Researcher: The target is a cupin from Streptacidiphilus: MHELPLVAATQLQQARSSSHGRASRLLLHMNMLRTSLIALTKGSVLDEHEAPHAGTLQVLEGKIRLSAESGATLELAAGELAEVPQERHDLLAISDAVVLLTTVTGVSGPEF

The starting design is a 72-residue minibinder: NERLLRKSKRVLRNLKKEKSKIPEEDYNFAMKEVKYYIKGLEAGTLTEIELISAAHDVDMIANLYIPGFFSQ

The two are predicted to dock like this:
């Protein structure tokens, strides 16, 4: 079990101390289901990357923009949830932001 | 999937260089994932879902832990 507000505050502090403005923590990895919390400082970008088989993105704090290879954009703010785009996309932190990313992965998680 | 294999090997090399700057648990997991995908790509044994996941996971690991990876 994870207390998301606490994890978010911790990761955001680490992102602010990082030279590249981001910090993440793997929270859950059950079979092929992975959930990570990613903190980004304002202006930080997750560079264009391939889409997962399936995924969701929830914004816990701040605001972000998803920009797909096709040119489609979507802005999400705290409390909002969307599917991860099914094409190559990037993610821009419009403000200091914390997101919760859940994806299908090809590697089973460790047993605890 | 020769292109993905080359990228995955490049990510593996850069993860090792950045080890001291990555939390131990994150590093161990990232290394495990990338090695799994490299092995499967070389052997041709990844399922379709595993191939799609490899493409995403390798890019995400680079985004999270390897400064400037996509600028090189």
């Amino acid at each position: 079990m994870h207390e998301l507000p606490l994890v978010a505050a911790t990761q955001l502090q680490q992102a602010r101390s990082s030279s590249h403005g981001r910090a993440s923590r793997l929270l859950l990895h059950m079979n092929m289901l992975r959930t990570s919390l990613i903190a980004l400082t304002k202006g930080s970008v997750l560079d264009e990357h391939e889409a997962p088989h399936a995924g969701t993105l929830q914004v816990l704090e701040g605001k972000i923009r998803l920009s797909a290879e096709s040119g489609a954009t979507l802005e999400l703010a705290a409390g909002e949830l969307a599917e991860v785009p099914q094409e190559r996309h990037d993610l821009l932190a419009i403000s200091d932001a914390v997101v919760l990313l859940t994806t299908v992965t090809g590697v089973s998680g460790p047993e605890f | 999937n020769e292109r993905l294999l080359r990228k995955s090997k490049r990510v593996l090399r850069n993860l090792k260089k950045e080890k001291s700057k990555i939390p131990e648990e994150d590093y161990n997991f990232a290394m495990k994932e990338v090695k799994y995908y490299i092995k499967g790509l070389e052997a041709g044994t990844l399922t379709e879902i595993e191939l799609i996941s490899a493409a995403h996971d390798v890019d995400m690991i680079a985004n999270l832990y390897i400064p400037g990876f996509f600028s090189q």

How does it sit?

Modeller: All structures and binding effects here are model predictions, not experimental findings. Along the binder's third helix, Ser53 meets target Thr105 and Gly106, His56 lies against target Glu50 to Pro52, and Met60, Asn63 and Leu64 cover a patch including target Ile38 and Leu46. Binder Asp57 and Asp59 form salt bridges with target Arg34 and Arg88, respectively. The second helix rests near target Arg34 and Val107.

Researcher: Does changing binder glutamate 33 to methionine make a poorer binder than the starting design?

Modeller: No, it is predicted to be a better binder, and becomes the running best. Glu33, on the second helix, pairs with target Arg34 and touches Val107. Methionine gives up the salt bridge and lies against target Arg34 and Phe112, while binder Tyr36 also reaches that phenylalanine. Nonpolar packing may be worth more here than the charge pair.

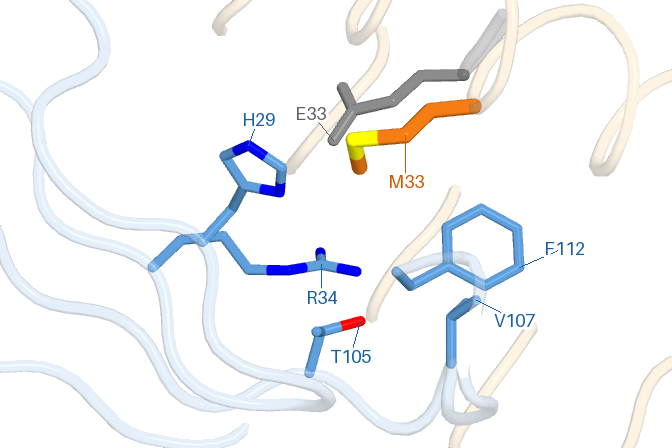
Glutamate 33 to methionine, with the old side chain gray, the new one orange, and target residues including Arg34, Val107 and Phe112 blue. Each close-up shows one of several predicted models, with close polar atoms joined by dashes; a bond that most other predictions lack is treated as absent in the text.

Researcher: Which direction does binding move with lysine 32 to arginine and aspartate 59 to serine?

Modeller: Nowhere; predicted binding stays about flat, and neither is kept. Arg32 retains a hydrogen bond to the backbone of target Glu111 but leaves Phe112. Ser59 still touches target His49 and hydrogen-bonds to target Glu50, but loses the salt bridge to Arg88, which therefore seems dispensable.

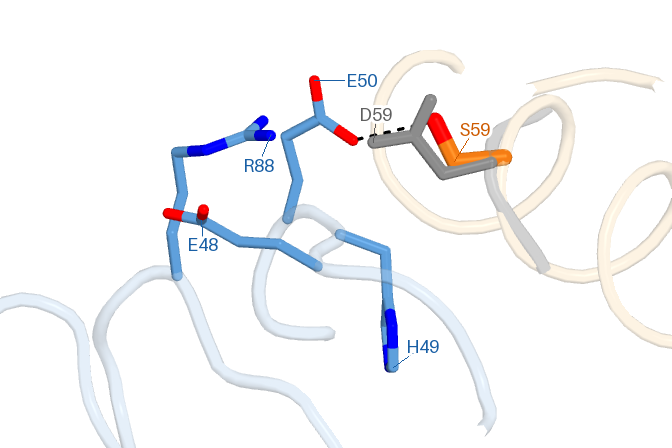
Aspartate 59 to serine, beside target His49, Glu50 and Arg88.

Researcher: Does the variant with methionine 33 to lysine and serine 53 to glutamine bind more tightly than the running best?

Modeller: No; modelled binding is far weaker. Lys33 replaces packing against target Arg34 and Phe112 with a positive charge beside that arginine. The larger Gln53 keeps a hydrogen bond to the backbone of target Gly106 but loses one to Thr105. Either substitution could be responsible.

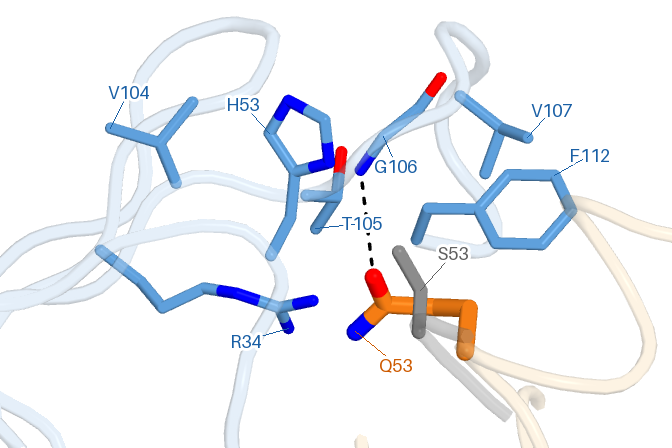
Serine 53 to glutamine, beside target Thr105 and Gly106.

Researcher: Is the methionine 60 to phenylalanine variant a poorer binder?

Modeller: Yes, it is predicted to be much poorer. Met60, on the third helix, touches target Leu46, His49 and Leu101. The ring keeps only Leu101 and adds Ile38, and binder His56 loses its hydrogen bond to the backbone of target Glu50. A flexible chain probably fits here better than a rigid ring.

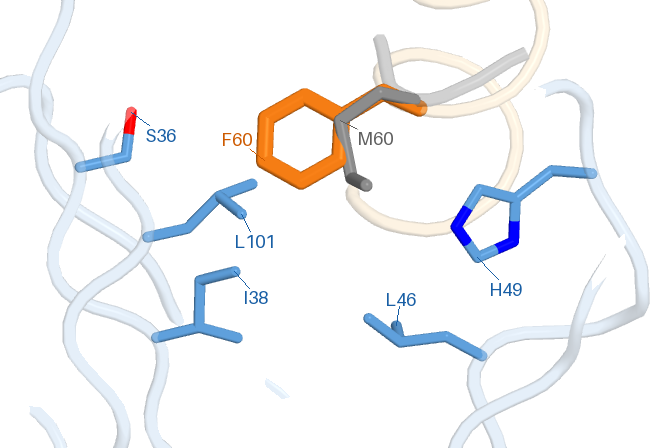
Methionine 60 to phenylalanine, among target Ile38, Leu46, His49 and Leu101.

Researcher: Which way does binding go with proline 23 to serine, glutamate 50 to methionine, histidine 56 to serine and leucine 64 to alanine?

Modeller: Sharply downward in the prediction, with no reliable placement of the binder. In the running best, binder Pro23 and Glu50 only graze the target, whereas His56 rests on target Ala51 and Pro52, and Leu64 on target Ser24 and Ile38. Shortening those two side chains is a plausible cause, though neither is isolated.

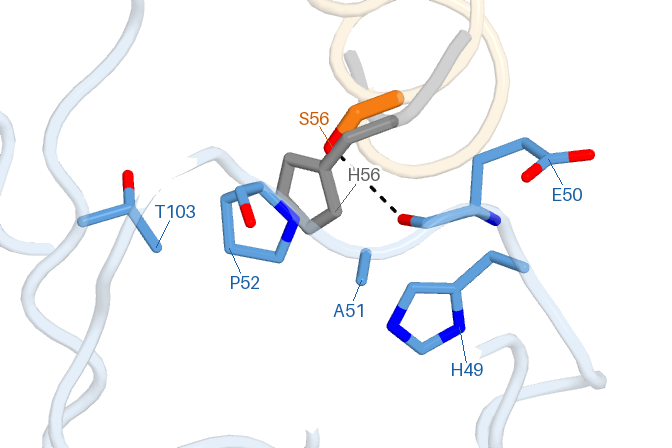
Histidine 56 to serine, with target Glu50, Ala51 and Pro52.

Researcher: Is binding tighter with lysine 32 to glutamine, glutamate 50 to glutamine, aspartate 57 to histidine and tyrosine 65 to arginine?

Modeller: No; it is expected to be far weaker, and the new contacts are uncertain. Binder Glu50 and Tyr65 are marginal beforehand, while Lys32 meets target Glu111 and Phe112, and Asp57 pairs with target Arg34. Removing that arginine's acidic partner may matter, but all four substitutions remain suspects.

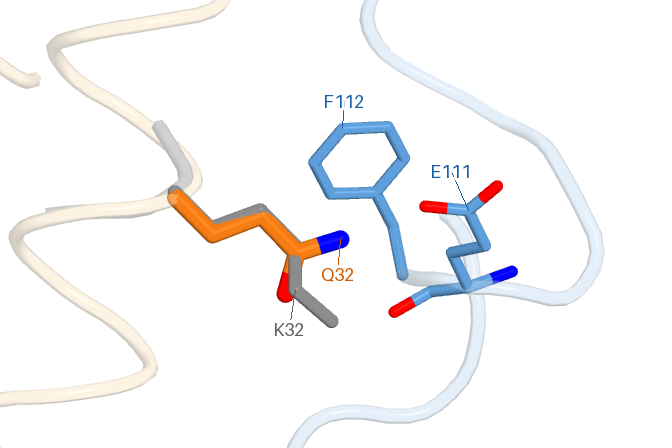
Lysine 32 to glutamine, with the variant laid onto the earlier design's pose beside target Glu111 and Phe112.

Researcher: Does lysine 32 to arginine alone give a poorer binder?

Modeller: No, an equivalent one by prediction, so lysine stays. Arginine keeps the contact with target Phe112 and loses the backbone hydrogen bond to Glu111. Either long, positive side chain seems acceptable, which suggests that the earlier Ser59 is roughly neutral too.

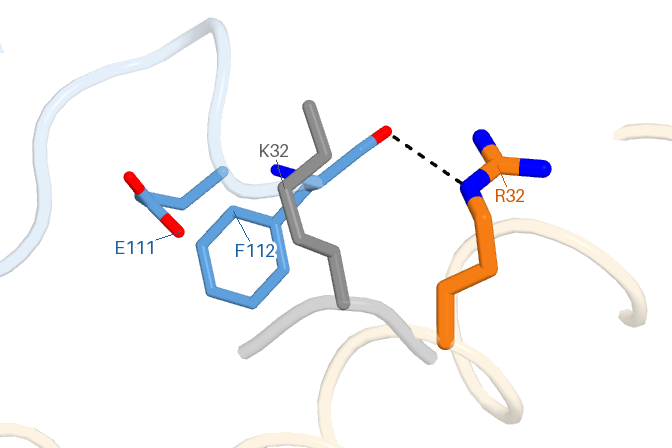
Lysine 32 to arginine, beside target Glu111 and Phe112.

Researcher: Which direction does binding move with asparagine 63 to phenylalanine?

Modeller: Computed binding moves steeply downward. On the third helix, both residues touch target Leu46 and Asp47 and bond through their own backbone to target Arg22. The ring adds contact with target His49 but cannot make asparagine's hydrogen bond to the Asp47 backbone. That bond appears to outweigh the extra packing, although some contacts elsewhere also disappear.

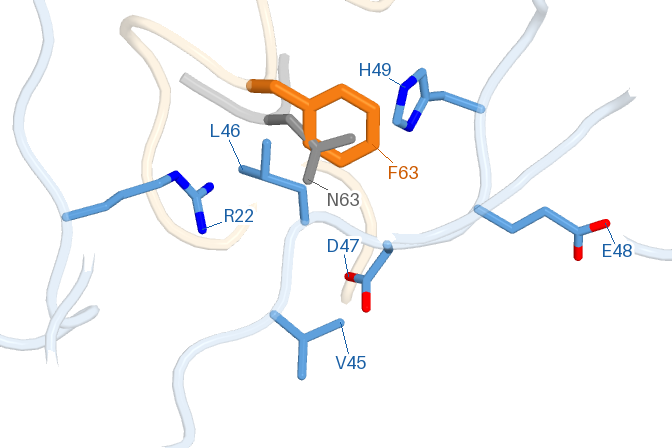
Asparagine 63 to phenylalanine, near target Arg22, Leu46, Asp47 and His49.

Researcher: Does the variant with serine 53 to leucine and histidine 56 to methionine bind more tightly?

Modeller: No; predicted binding is far weaker, and no dependable pose emerges. Binder Ser53 hydrogen-bonds to target Thr105 and Gly106, and His56 to the backbone of target Glu50. Nonpolar side chains cannot replace those bonds, a likely explanation, though their separate costs are unknown.

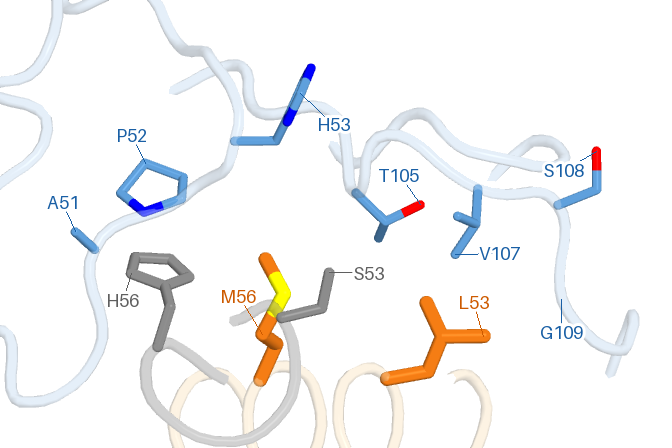
Histidine 56 to methionine and serine 53 to leucine, with target Ala51, Pro52, His53 and Thr105.

Researcher: Is the variant with alanine 62 to glycine and leucine 64 to methionine a poorer binder?

Modeller: No, it is modelled as better, and both substitutions join the running best. Ala62 has no lasting contact, and Gly62 just brushes target Arg22. Met64 keeps target Ser24 and trades Ile38 for Ser36. Binder Asp26 gains a salt bridge to target Arg25, and binder Gly68 a backbone hydrogen bond to target His20. Perhaps the end of the third helix settles more comfortably, but neither substitution can take sole credit.

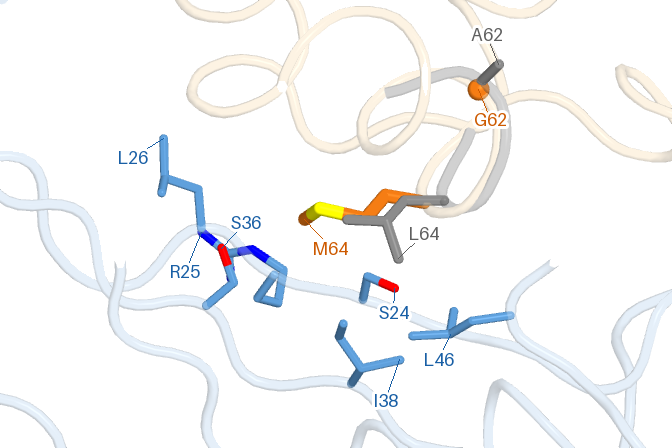
Leucine 64 to methionine and alanine 62 to glycine, with target Ser24, Ser36 and Ile38.

Researcher: Where does binding go with lysine 32 to arginine, histidine 56 to arginine, aspartate 59 to methionine and glycine 68 to alanine?

Modeller: Far downward, the prediction says. Arg56 shifts toward target His53 and Thr105. Both it and Met59 lose hydrogen bonds to the backbone of target Glu50, and the salt bridge to target Arg88 goes. Arg32 bonds to the backbone of target Phe112 instead of Glu111, while Ala68 keeps the bond to target His20. Since Ser59 is tolerated without the salt bridge, the lost bonds to target Glu50 seem the likelier cause.

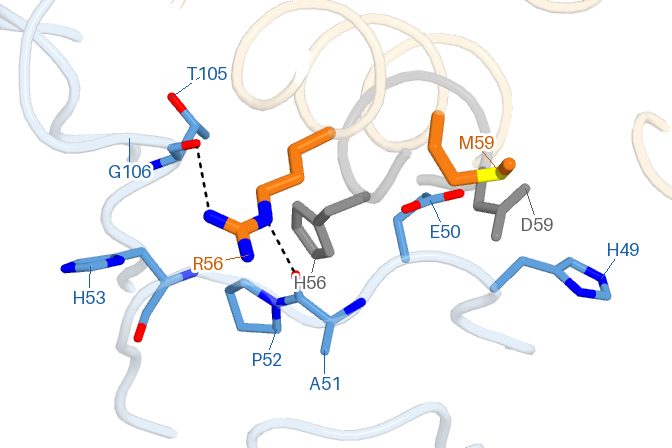
Histidine 56 to arginine and aspartate 59 to methionine, along target His49 to His53 and Thr105.

Researcher: Is binding tighter with glutamate 25 to phenylalanine, aspartate 26 to glutamate, alanine 55 to histidine and aspartate 59 to serine?

Modeller: No; computed binding is much weaker, and the pose is unresolved. In the running best, Glu25 and Asp26 both pair with target Arg25, and the small Ala55 sits against target Glu50. Disturbing those acids or adding bulk at 55 could hurt. Ser59 is less suspect, given its earlier tolerance.

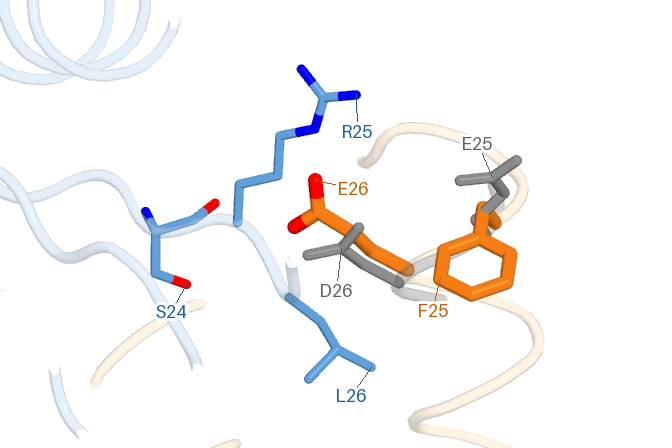
Aspartate 26 to glutamate and glutamate 25 to phenylalanine, with target Ser24, Arg25 and Leu26.

Researcher: Do tyrosine 27 to phenylalanine and threonine 47 to serine make a poorer binder?

Modeller: Yes, a poorer one as modelled. They remove a hydroxyl from the second helix and a methyl from a loop, and neither position steadily touches the target before or after. Binder Pro67 leaves target His20 while binder Ile49 and Ile52 gain target His53, so the contacts offer no clear explanation.

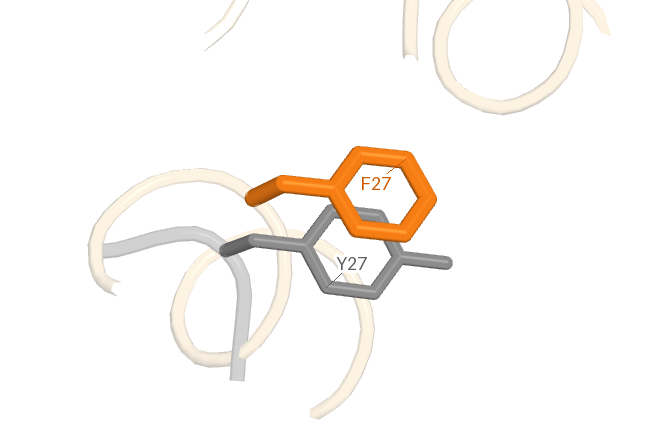
Tyrosine 27 to phenylalanine, with no target residue near enough to draw.

Researcher: Which direction does binding move with methionine 64 to tyrosine?

Modeller: Downward, by a large predicted margin. Tyrosine keeps target Ser24 and exchanges Ser36 for Ile38 and Leu46, while binder Pro23 and Asp26 lose their hold on target Arg25. Leucine and methionine are both accommodated here, so the bulky ring may displace that neighbouring part of the interface.

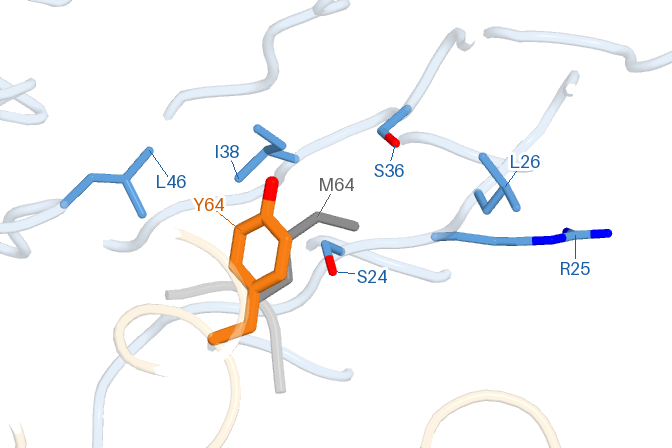
Methionine 64 to tyrosine, among target Ser24, Arg25, Ser36, Ile38 and Leu46.

Researcher: Does the variant with asparagine 14 to leucine, lysine 16 to glutamate, tyrosine 27 to phenylalanine and isoleucine 61 to leucine bind more tightly?

Modeller: Yes, it is predicted to bind more tightly, and becomes the running best. These positions span all three helices, and none has a stable target contact before or after. Binder Ile49 and Ile52 gain target His53, and binder Glu50 gains target Gly106, while Met33 leaves target Val107 and Phe112. Leucine favors helices, so the benefit may come through the binder's fold, but the contacts do not establish that.

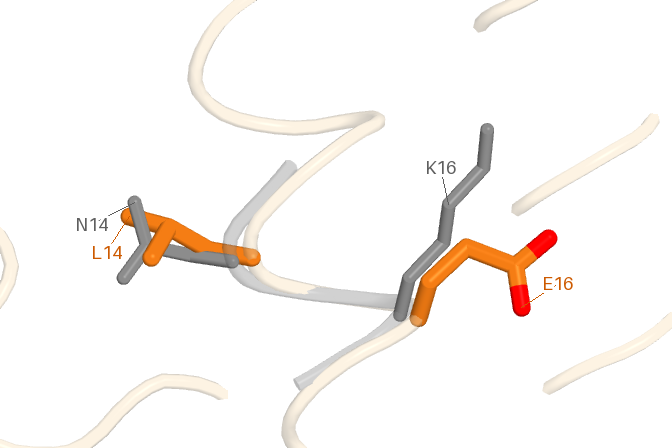
Asparagine 14 to leucine and lysine 16 to glutamate, with no target residue close enough to show.

Researcher: Is the variant with proline 23 to alanine and aspartate 26 to glycine a poorer binder?

Modeller: Yes, it is expected to be poorer. Pro23, in a loop, rests on target Arg25, while Asp26 pairs with that arginine and bonds to the backbone of target Leu26. Neither replacement maintains contact, and binder Glu25 loses its salt bridge too. Releasing target Arg25 probably explains the decline.

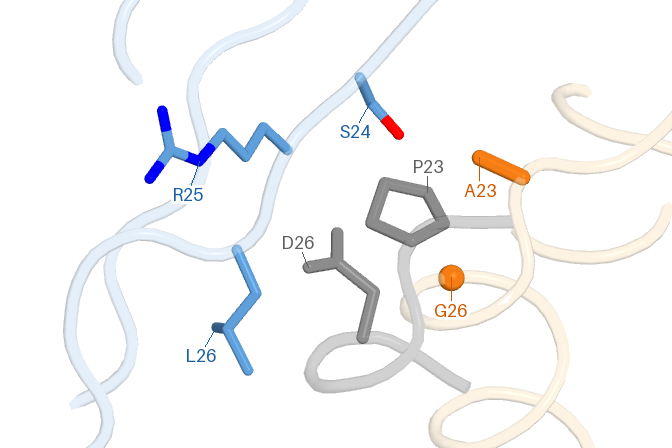
Aspartate 26 to glycine and proline 23 to alanine, near target Ser24, Arg25 and Leu26.

Researcher: Which design is best overall?

Modeller: The one carrying Leu14, Glu16, Phe27, Met33, Leu61, Gly62 and Met64. It is predicted to bind far better than the start, with a confidently modelled interface: NERLLRKSKRVLRLLEKEKSKIPEEDFNFAMKMVKYYIKGLEAGTLTEIELISAAHDVDMLGNMYIPGFFSQ

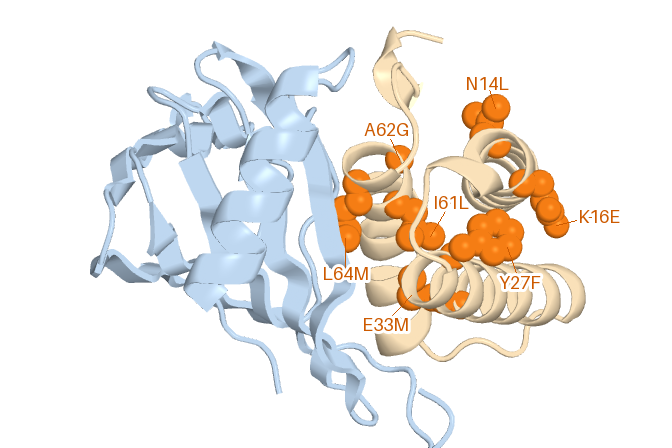
The whole final complex, with the target pale blue, the binder pale orange and side chains that differ from the start as orange spheres.

Researcher: What does this target want from a binder?

Modeller: The predictions favor a third helix whose polar side chains bond to the target's backbone: a small serine at 53, histidine at 56 and asparagine at 63. They favor flexible, nonpolar chains at binder positions 60 and 64, where the aromatic replacements fare badly, as does phenylalanine at 63.

Combined substitutions suggest, less firmly, keeping binder Pro23, Glu25 and Asp26 around target Arg25, and binder Asp57 opposite target Arg34. At binder position 33, methionine is favored over glutamate, although its contacts do not persist, and a positive charge is probably best avoided. Position 32 accepts lysine or arginine, and 59 aspartate or serine. Above all, the predictions favor preserving the third helix's hydrogen bonds and keeping bulky rings away from positions 60, 63 and 64.